# Designing an antibody Fv against Helicobacter ThiS

This site on the sulfur carrier protein ThiS, from Helicobacter, poses a mixed chemical problem. Hydrophobic side chains lie along its strands, charged residues sit beside them, and the chain ends in a glycine-rich tail that offers mainly backbone. A binder has to cover nonpolar surface while satisfying the polar groups it takes out of water.

Target sequence: MELIINGEIKTFSNNISISNLLKELSIEERVVAISLNLDIVKKELWDQTILKDNDRLELLQFMSGG

Starting design: VH: QVQLVQSGAEVKKPGASVKVSCKAFGYTFTKYLIHWVRQAPGQGLEWVGWIILKYDVTNYAQKFQGRVTMTRDTSISTAYMELSRLRSDDTAVYYCARQPLNKEPEIIWGQGTMVTVSS VL: DIQMTQSPSSVSASVGDRVTIACRASESVSKYLNWYQQRPGKAPQLLIYAASSLQSGVPSRFSGSGSGTDFTLTINSLQPEDFATYYCQQDLESLWTFGGGTKLEIK

A model of the two together, with the target as the first chain:
């Protein structure tokens, strides 16, 4: 399935949760907030929120170089 | 020029509340996160929490949970921190600091607001 | 919660000296360790992020190293304007935790 993440289209397995998406992107410990289709998803719901084809996510994180 | 300007000094009695403001200039207010950090006289820095301005999402340090409320008014580019049930060890300079999200860090600090709590 | 311990709490040094300040985290913060400088009466300013990356405009005499739990800030060839207090700060997992600070006094 395709997801729009921070304005970019990326492809993932069907029925992936938000938590598993963050693990695949290796950013789980840096993300401070997630918007799914313009609605904030609280952290306690990330494990249970299953993404659908063409869902739009804004992942907000602390960035570091290095 | 990018700048954060905070409200003036406050003197409060124990049990009262204080609300400190932090007004942003020279950038798009809602694209950032605001931290609040305090420093008691002669002491180190202590993180109070943050607010994500776009979504009005907050995260508070455990020590302040239940006593602190962070808000914002996007129409006047201003963030607020309110601390309730004040006690003498809340006497400190309170700073706001701007953090970019999804970009390399560039932290801009307000000038600080002295809050004095005395009986 | 992750706790940050700095040492020493203060140091006196002369212009031209090399100074090293240590920071230890109670559990691993990976590379997510920042250093701040605070001059008397002023707000803190970011010097180093991600353990070793210099912020734009910071002189090259400042350097940072470490990962996991043990970190150092080094100032080579100390200058008069380096009189300040230095704080380490972790920013892992969506929050900030500061060390207790190290006051640098220049003779």
């Amino acid at each position: 399935m395709e997801l729009i993440i921070n304005g970019e289209i990326k492809t993932f397995s069907n029925n992936i949760s938000i938590s598993n998406l963050l693990k695949e992107l290796s950013i789980e410990e840096r993300v401070v907030a997630i918007s799914l289709n313009l609605d904030i998803v609280k952290k306690e719901l990330w494990d249970q929120t299953i993404l659908k084809d063409n869902d739009r996510l804004e992942l907000l994180q602390f960035m570091s170089g290095g | 020029q990018v700048q954060l300007v905070q409200s003036g000094a406050e003197v409060k009695k124990p049990g009262a509340s204080v609300k400190v403001s932090c007004k942003a200039f020279g950038y798009t207010f809602t694209k950032y996160l605001i931290h609040w950090v305090r420093q008691a006289p002669g002491q180190g820095l202590e993180w109070v929490g943050w607010i994500i301005l776009k979504y009005d999402v907050t995260n508070y340090a455990q020590k302040f949970q239940g006593r602190v409320t962070m808000t914002r008014d996007t129409s006047i580019s201003t963030a607020y921190m309110e601390l309730s049930r004040l006690r003498s060890d809340d006497t400190a300079v309170y700073y706001c600091a701007r953090q970019p999200l999804n970009k390399e860090p560039e932290i801009i600090w307000g000038q600080g607001t002295m809050v004095t709590v005395s009986s | 919660d992750i706790q940050m311990t700095q040492s020493p709490s203060s140091v006196s040094a002369s212009v031209g000296d090399r100074v090293t300040i240590a920071c230890r985290a109670s559990e691993s913060v990976s590379k997510y360790l920042n250093w701040y400088q605070q001059r008397p009466g002023k707000a803190p300013q970011l010097l180093i992020y991600a353990a070793s990356s210099l912020q734009s405009g910071v002189p090259s005499r400042f350097s940072g190293s470490g990962s996991g739990t043990d970190f150092t800030l080094t100032i080579n060839s100390l200058q008069p304007e380096d009189f300040a207090t230095y704080y380490c700060q972790q920013d892992l997992e969506s929050l900030w935790t500061f060390g207790g600070g190290t006051k640098l006094e220049i003779k």

All structures and binding outcomes here are computed, and none is measured in a laboratory. Numbering runs sequentially along each chain, and binder residues are labelled heavy or light. Each design is built from, and compared with, the reference: the best design up to that point.

## The CDR3 loops around target Phe62

The binder is changed by alanine in place of heavy Leu101 in CDR-H3 and leucine in place of light Tyr49 in the framework. What follows for predicted binding is severe impairment. Heavy Leu101 lies against target Leu60 and Phe62, while light Tyr49 only grazes target Gly65. The mutant cannot be placed reliably. Lost hydrophobic cover is a plausible cause, though neither mutation is tested alone.

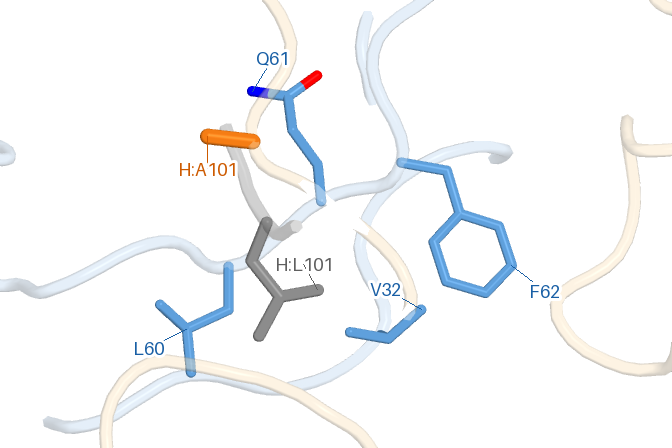
Alanine (orange) in place of heavy Leu101 (gray), overlaid on the reference pose, with target Val32, Leu60, Gln61 and Phe62 (blue). These views use one predicted model apiece and draw its polar contacts as dashes; the text goes by what most predictions agree on, which may be fewer bonds.

On this prediction, threonine in place of light Ser53 in CDR-L2 and asparagine in place of light Ser94 in CDR-L3 would make binding no different. Light position 53 has no lasting contact either way. The asparagine stays against target Val32 but gives up serine's hydrogen bond to the target Val31 backbone, so that bond appears dispensable. Neither mutation is kept.

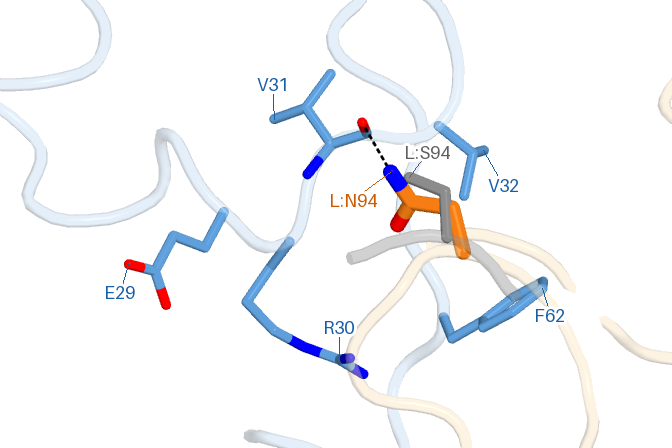
Asparagine in place of light Ser94, near target Val31 and Val32.

If the binder is given isoleucine in place of heavy Lys103 in CDR-H3 and phenylalanine in place of light Leu95 in CDR-L3, it will likely bind the target no differently. Before and after, these positions merely brush target Met63 and Phe62, respectively, so the new side chains probably bury little. The reference stands.

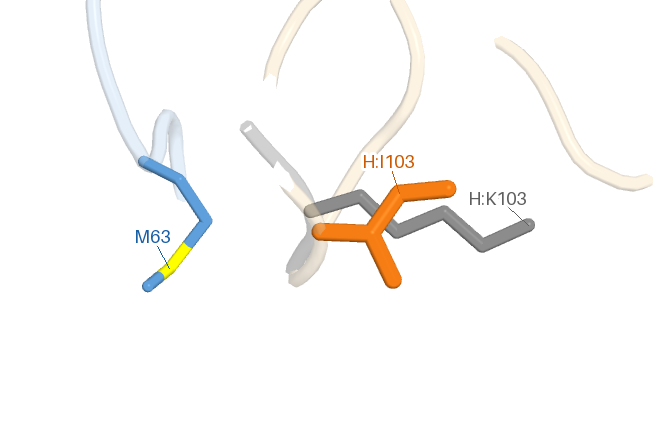
Isoleucine in place of heavy Lys103, beside target Met63.

Incorporating glycine in place of heavy Gln99 and serine in place of heavy Glu106, both in CDR-H3, is predicted to reduce affinity sharply. Heavy Gln99 rests on target Phe62, whereas heavy Glu106 has no persistent partner. No dependable complex emerges. Glycine may both empty the space beside the ring and loosen the loop, although its share of the loss is not isolated.

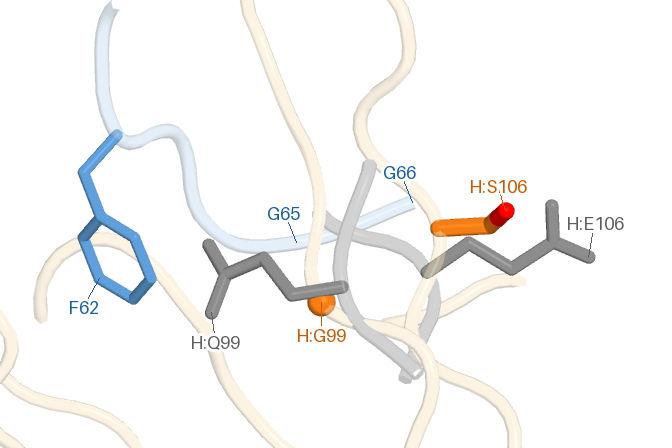
Glycine and serine in place of heavy Gln99 and Glu106, with target Phe62, Gly65 and Gly66.

## Along the target's C-terminal tail

If this binder is edited to carry proline in place of heavy Asn102 in CDR-H3 and phenylalanine in place of light Tyr49, it is expected to bind less strongly. Heavy Asn102 hydrogen-bonds to the backbone of target Leu59 and Gln61, and also pairs with the latter through its own backbone. Proline, lacking both a side-chain amide and a backbone NH, makes none of these bonds. The binder shifts, with the proline against target Met63 and the phenylalanine along target Ser64 to Gly66, while heavy Leu101 leaves target Leu60. The new tail contacts apparently fail to repay the lost hold on the strand.

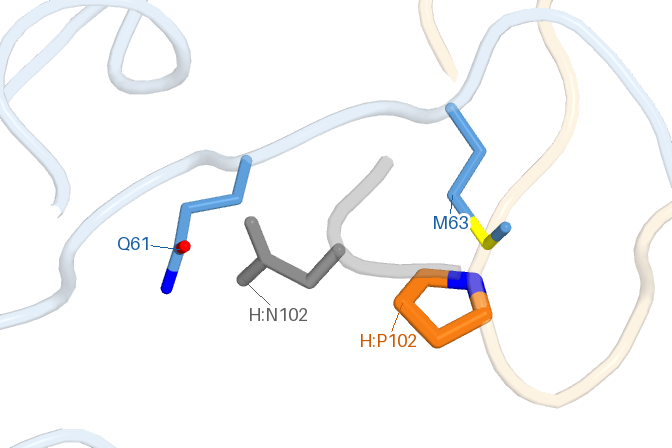
Proline in place of heavy Asn102, with the old binder overlaid on the new pose beside target Gln61 and Met63.

It is through asparagine in place of heavy Lys103 and leucine in place of light Tyr32 in CDR-L1 that the binder is modified, and its computed affinity falls steeply. Light Tyr32 lies against target Arg30 and Ser64, while heavy Lys103 hardly reaches target Met63. The mutant has no trustworthy placement. Suspicion falls on losing the flat ring, a good partner for arginine, but the asparagine may contribute.

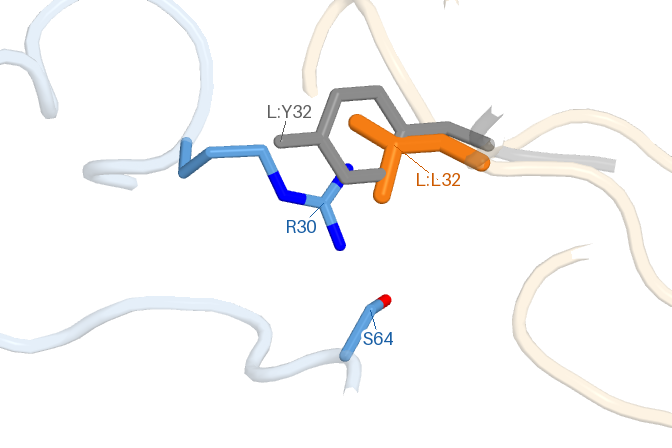
Leucine in place of light Tyr32, overlaid on the reference pose, with target Arg30 and Ser64.

The binder is changed by methionine in place of heavy Gln99 and valine in place of heavy Glu104 in CDR-H3. What follows for modelled binding is no net effect. Methionine keeps the contact with target Phe62, which heavy His35 and Trp50 now join, while valine forfeits glutamate's hydrogen bond to the target Gly65 backbone. Methionine's similar length and flexibility may let it stand in for glutamine. Neither mutation is kept.

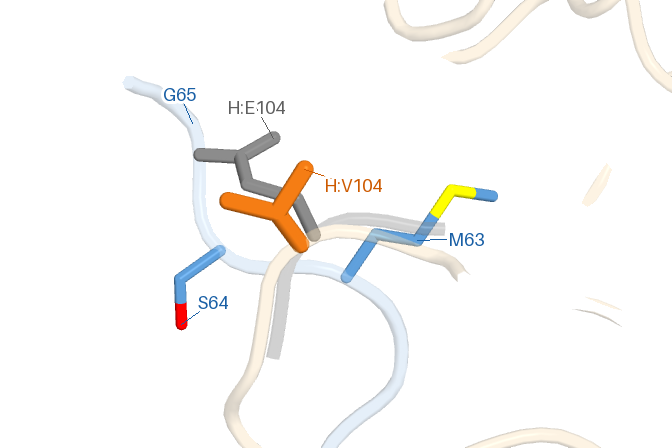
Valine in place of heavy Glu104, with target Met63, Ser64 and Gly65.

On this prediction, valine in place of heavy Gln99 and leucine in place of heavy Lys103 would make binding weaker. The valine loses target Phe62 and only skims target Met63. The leucine gains a hydrogen bond between its backbone and that of target Ser64, but light Tyr32 parts from that serine. A short, beta-branched residue may lack the reach needed at heavy position 99.

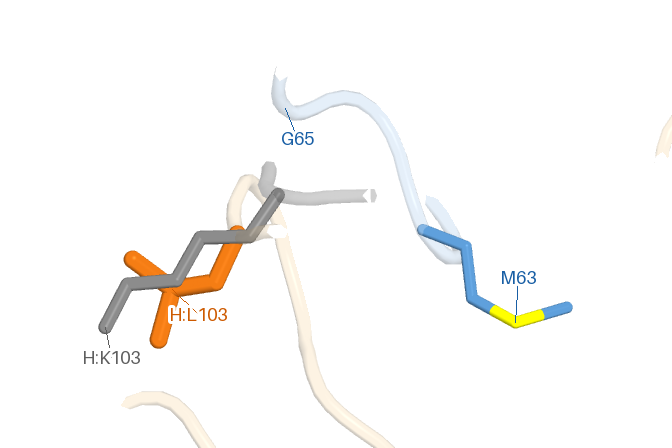
Leucine in place of heavy Lys103, with target Met63 and Gly65.

## The walls around target Phe62

If the binder is given glycine in place of light Asp91 and isoleucine in place of light Leu95, both in CDR-L3, it will likely bind about as well as before. Aspartate's salt bridge and backbone hydrogen bond to target Arg30 disappear, as does its contact with target Phe62. The glycine instead bonds backbone to backbone with target Gly65, and heavy His35 and Trp50 meet target Phe62, perhaps compensating. The isoleucine remains marginal, and the reference is unchanged.

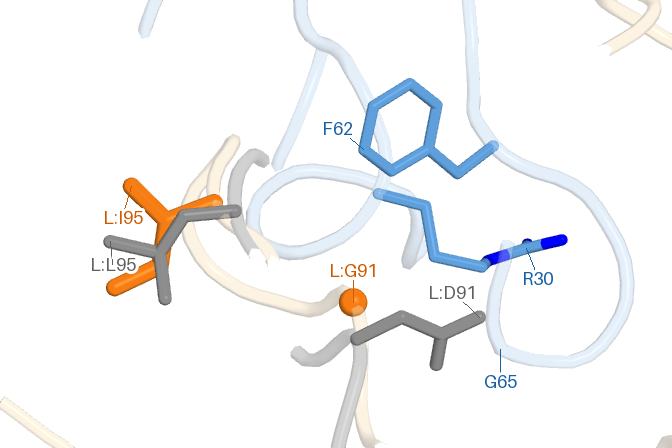
Glycine and isoleucine in place of light Asp91 and Leu95, with target Arg30, Phe62 and Gly65.

Incorporating glutamate in place of heavy Lys31 in CDR-H1 and isoleucine in place of heavy Gln99 is predicted to reduce affinity. Heavy position 31 makes no stable contact with either charge. The isoleucine meets target Gly66 instead of Phe62, and heavy Leu101 loses that ring too. As with valine, beta branching seems a poor fit here.

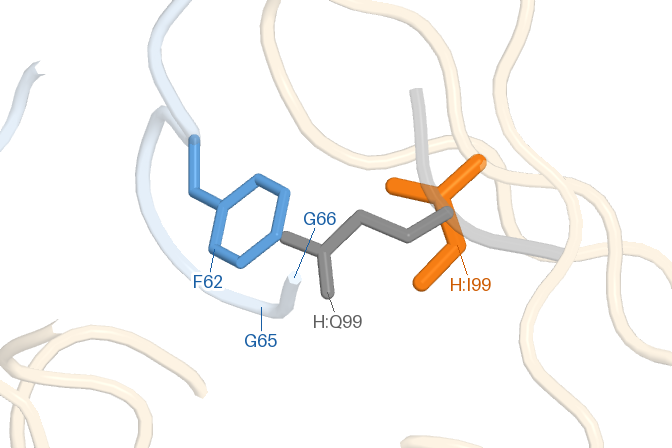
Isoleucine in place of heavy Gln99, with target Phe62, Gly65 and Gly66.

If this binder is edited to carry serine in place of heavy Leu101 and isoleucine in place of light Leu95, it is expected to bind far less strongly. No reliable pose is found. Because the same isoleucine is tolerated in an earlier design, serine is the likelier cause: like alanine, it is probably too small to cover target Leu60 and Phe62. The starting design remains the reference.

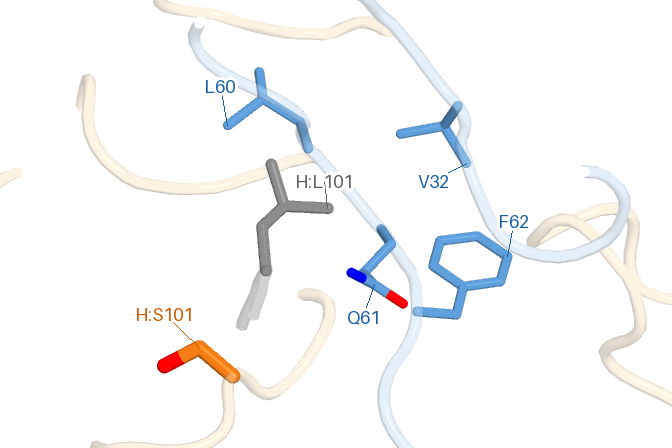
Serine in place of heavy Leu101, overlaid on the reference pose, with target Val32, Leu60, Gln61 and Phe62.

## The target's charged loop and neighbouring tail

It is through proline in place of heavy Glu104 and arginine in place of light Leu92 in CDR-L3 that the binder is modified, and its predicted affinity rises. Arginine preserves leucine's contact with target Glu29 and adds a hydrogen bond from its own backbone to target Arg30. Proline drops the bond to target Gly65 and touches the tail only lightly. Positive charge beside the target glutamate may help, though the two effects are not separated. Both mutations enter the reference.

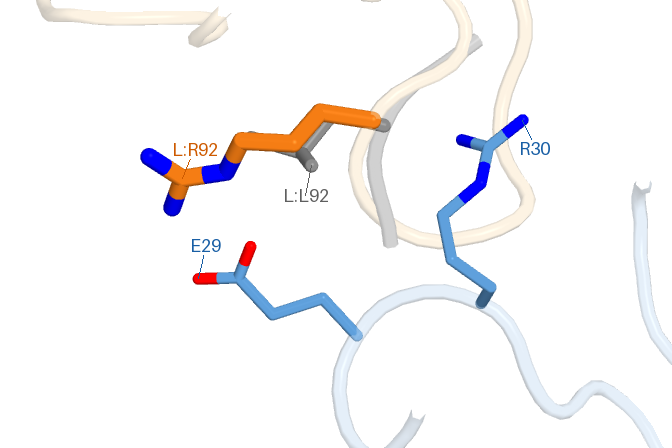
Arginine in place of light Leu92, with target Glu29 and Arg30.

The binder is changed by histidine in place of light Tyr49 and serine in place of light Asp91. What follows for computed binding is no net effect. Serine keeps the backbone bond to target Arg30 but loses the salt bridge. New hydrogen bonds, from the serine to the target Gly65 backbone and from the histidine to target Ser64, may balance that loss. Neither mutation is carried forward.

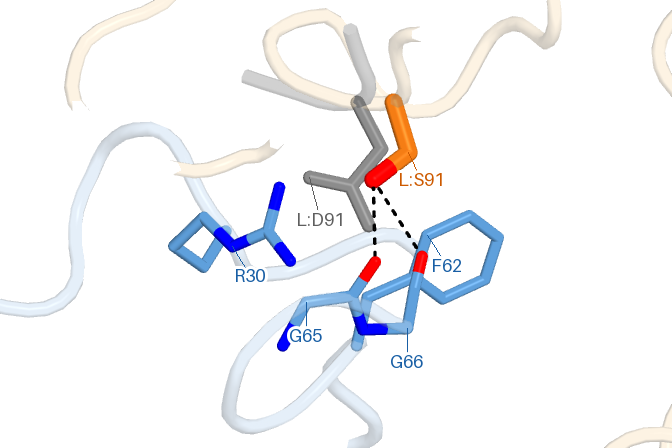
Serine in place of light Asp91, with target Arg30, Phe62, Gly65 and Gly66.

On this prediction, arginine in place of heavy Lys103 and phenylalanine in place of light Tyr32 would leave binding much the same. Arginine stays at the fringe of target Met63, and phenylalanine reproduces tyrosine's contacts with target Arg30 and Ser64. Set beside the earlier leucine, this suggests that the ring matters more than its hydroxyl. The reference stands.

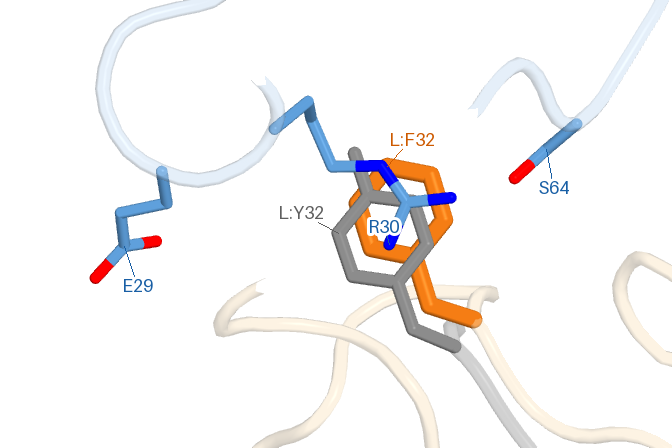
Phenylalanine in place of light Tyr32, with target Glu29, Arg30 and Ser64.

If the binder is given glutamate in place of both heavy Pro100 and heavy Pro104 in CDR-H3, it will likely bind no differently. The former position has no regular contact, and the restored glutamate at the latter just grazes target Met63. Since this reversal shows no evident cost, light Arg92 probably accounts for the earlier gain. Both prolines stay in the reference.

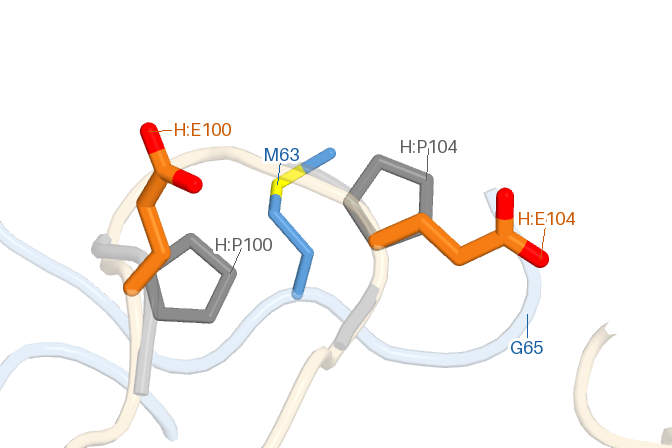
Glutamates in place of heavy Pro100 and Pro104, with target Met63 and Gly65.

Incorporating arginine in place of light Glu93 and threonine in place of light Ser94, both in CDR-L3, is predicted to boost affinity. Light Glu93 holds a negative charge close to target Glu29, whereas arginine lies against that residue and forms a salt bridge. Threonine, a methyl group larger than serine, keeps target Val32 and also reaches target Arg30 and Phe62. Light Arg92 loses its close packing with target Glu29. Better charge pairing, fuller packing or both may explain the gain, and both mutations are kept.

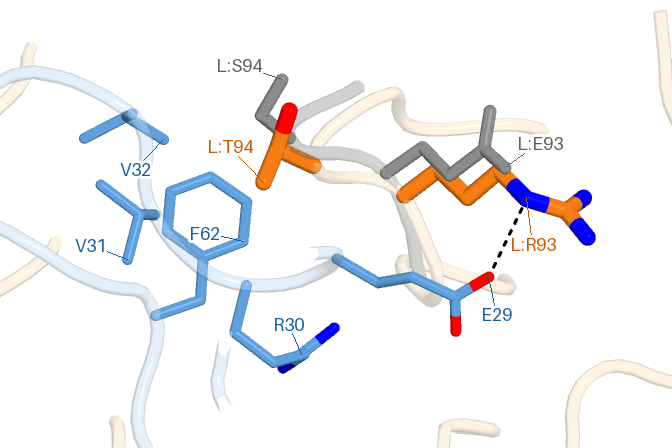
Arginine and threonine in place of light Glu93 and Ser94, with target Glu29, Arg30, Val32 and Phe62.

## CDR-H2 on the target's strands

If this binder is edited to carry valine in place of heavy Ile52 in CDR-H2 and serine in place of heavy Glu106, it is expected to bind more strongly. Valine retains target Val32 and Ala33, and heavy Leu33 and Leu101 now also reach target Val32, although heavy Val57 leaves target Ile40. The smaller residue may let its neighbours settle closer. Heavy position 106 still has no lasting partner, so contacts cannot explain any part it plays. Both mutations join the reference.

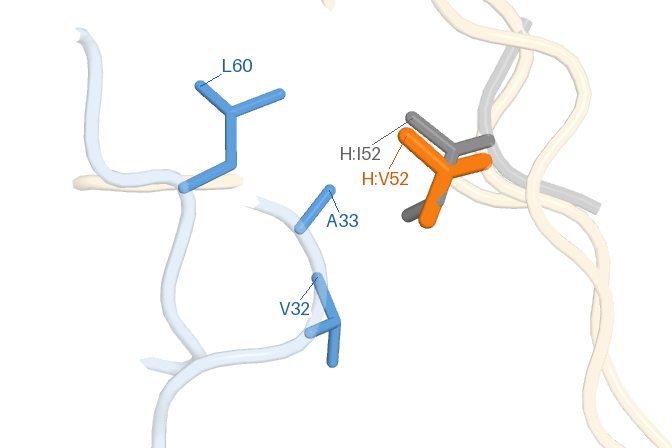
Valine in place of heavy Ile52, with target Val32, Ala33 and Leu60.

It is through phenylalanine in place of heavy Val52 and leucine in place of light Tyr49 that the binder is modified, and its modelled affinity falls. Phenylalanine adds a contact with target Leu60, and leucine settles against target Gly65. However, heavy Tyr55 loses its hydrogen bond to target Ser35 and its packing with target Glu58, and heavy His35 leaves target Phe62. The bulky ring may displace its neighbours. Neither mutation is kept.

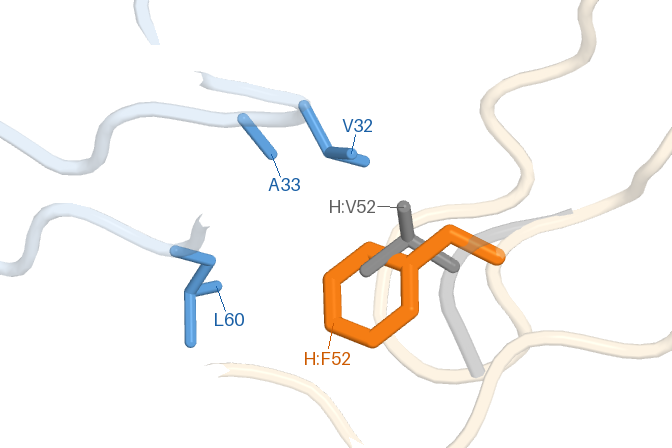
Phenylalanine in place of heavy Val52, with target Val32, Ala33 and Leu60.

## The whole interface

The best design carries heavy Val52, Pro104 and Ser106 with light Arg92, Arg93 and Thr94. It is predicted to bind far better than the starting design, and its interface is modelled with confidence.

Final design: VH: QVQLVQSGAEVKKPGASVKVSCKAFGYTFTKYLIHWVRQAPGQGLEWVGWIVLKYDVTNYAQKFQGRVTMTRDTSISTAYMELSRLRSDDTAVYYCARQPLNKPPSIIWGQGTMVTVSS VL: DIQMTQSPSSVSASVGDRVTIACRASESVSKYLNWYQQRPGKAPQLLIYAASSLQSGVPSRFSGSGSGTDFTLTINSLQPEDFATYYCQQDRRTLWTFGGGTKLEIK

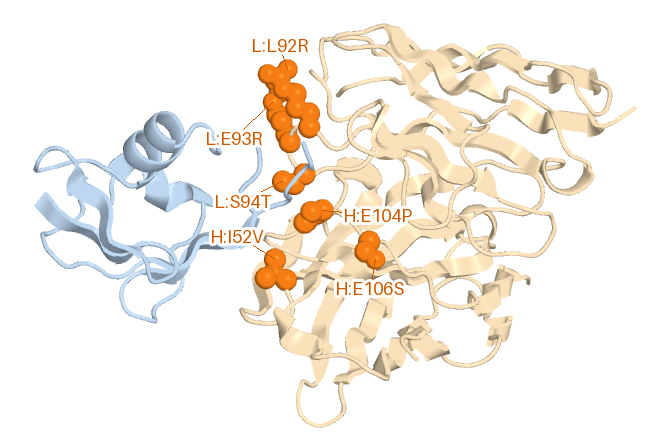
The final complex, with the target pale blue, the binder pale orange and side chains that differ from the start as orange spheres.

The predictions favor snug hydrophobic cover over target Val32, Leu60 and Phe62: leucine at heavy 101, a long unbranched glutamine or methionine at heavy 99, a compact valine at heavy 52 and threonine at light 94. Around that core, they favor heavy Asn102 bonding to the target backbone, an aromatic ring at light 32 against target Arg30, and arginines at light 92 and 93, both salt-bridged to target Glu29 in the final model. Heavy Lys54 and Tyr55 engage target Glu58 but are never varied, while light Asp91 appears replaceable.

Because the mutations come in pairs, these assignments are inferences. The predictions argue against small residues at heavy 101, glycine or beta branching at heavy 99, proline at heavy 102, a bulky ring at heavy 52, leucine at light 32, and negative charge facing target Glu29.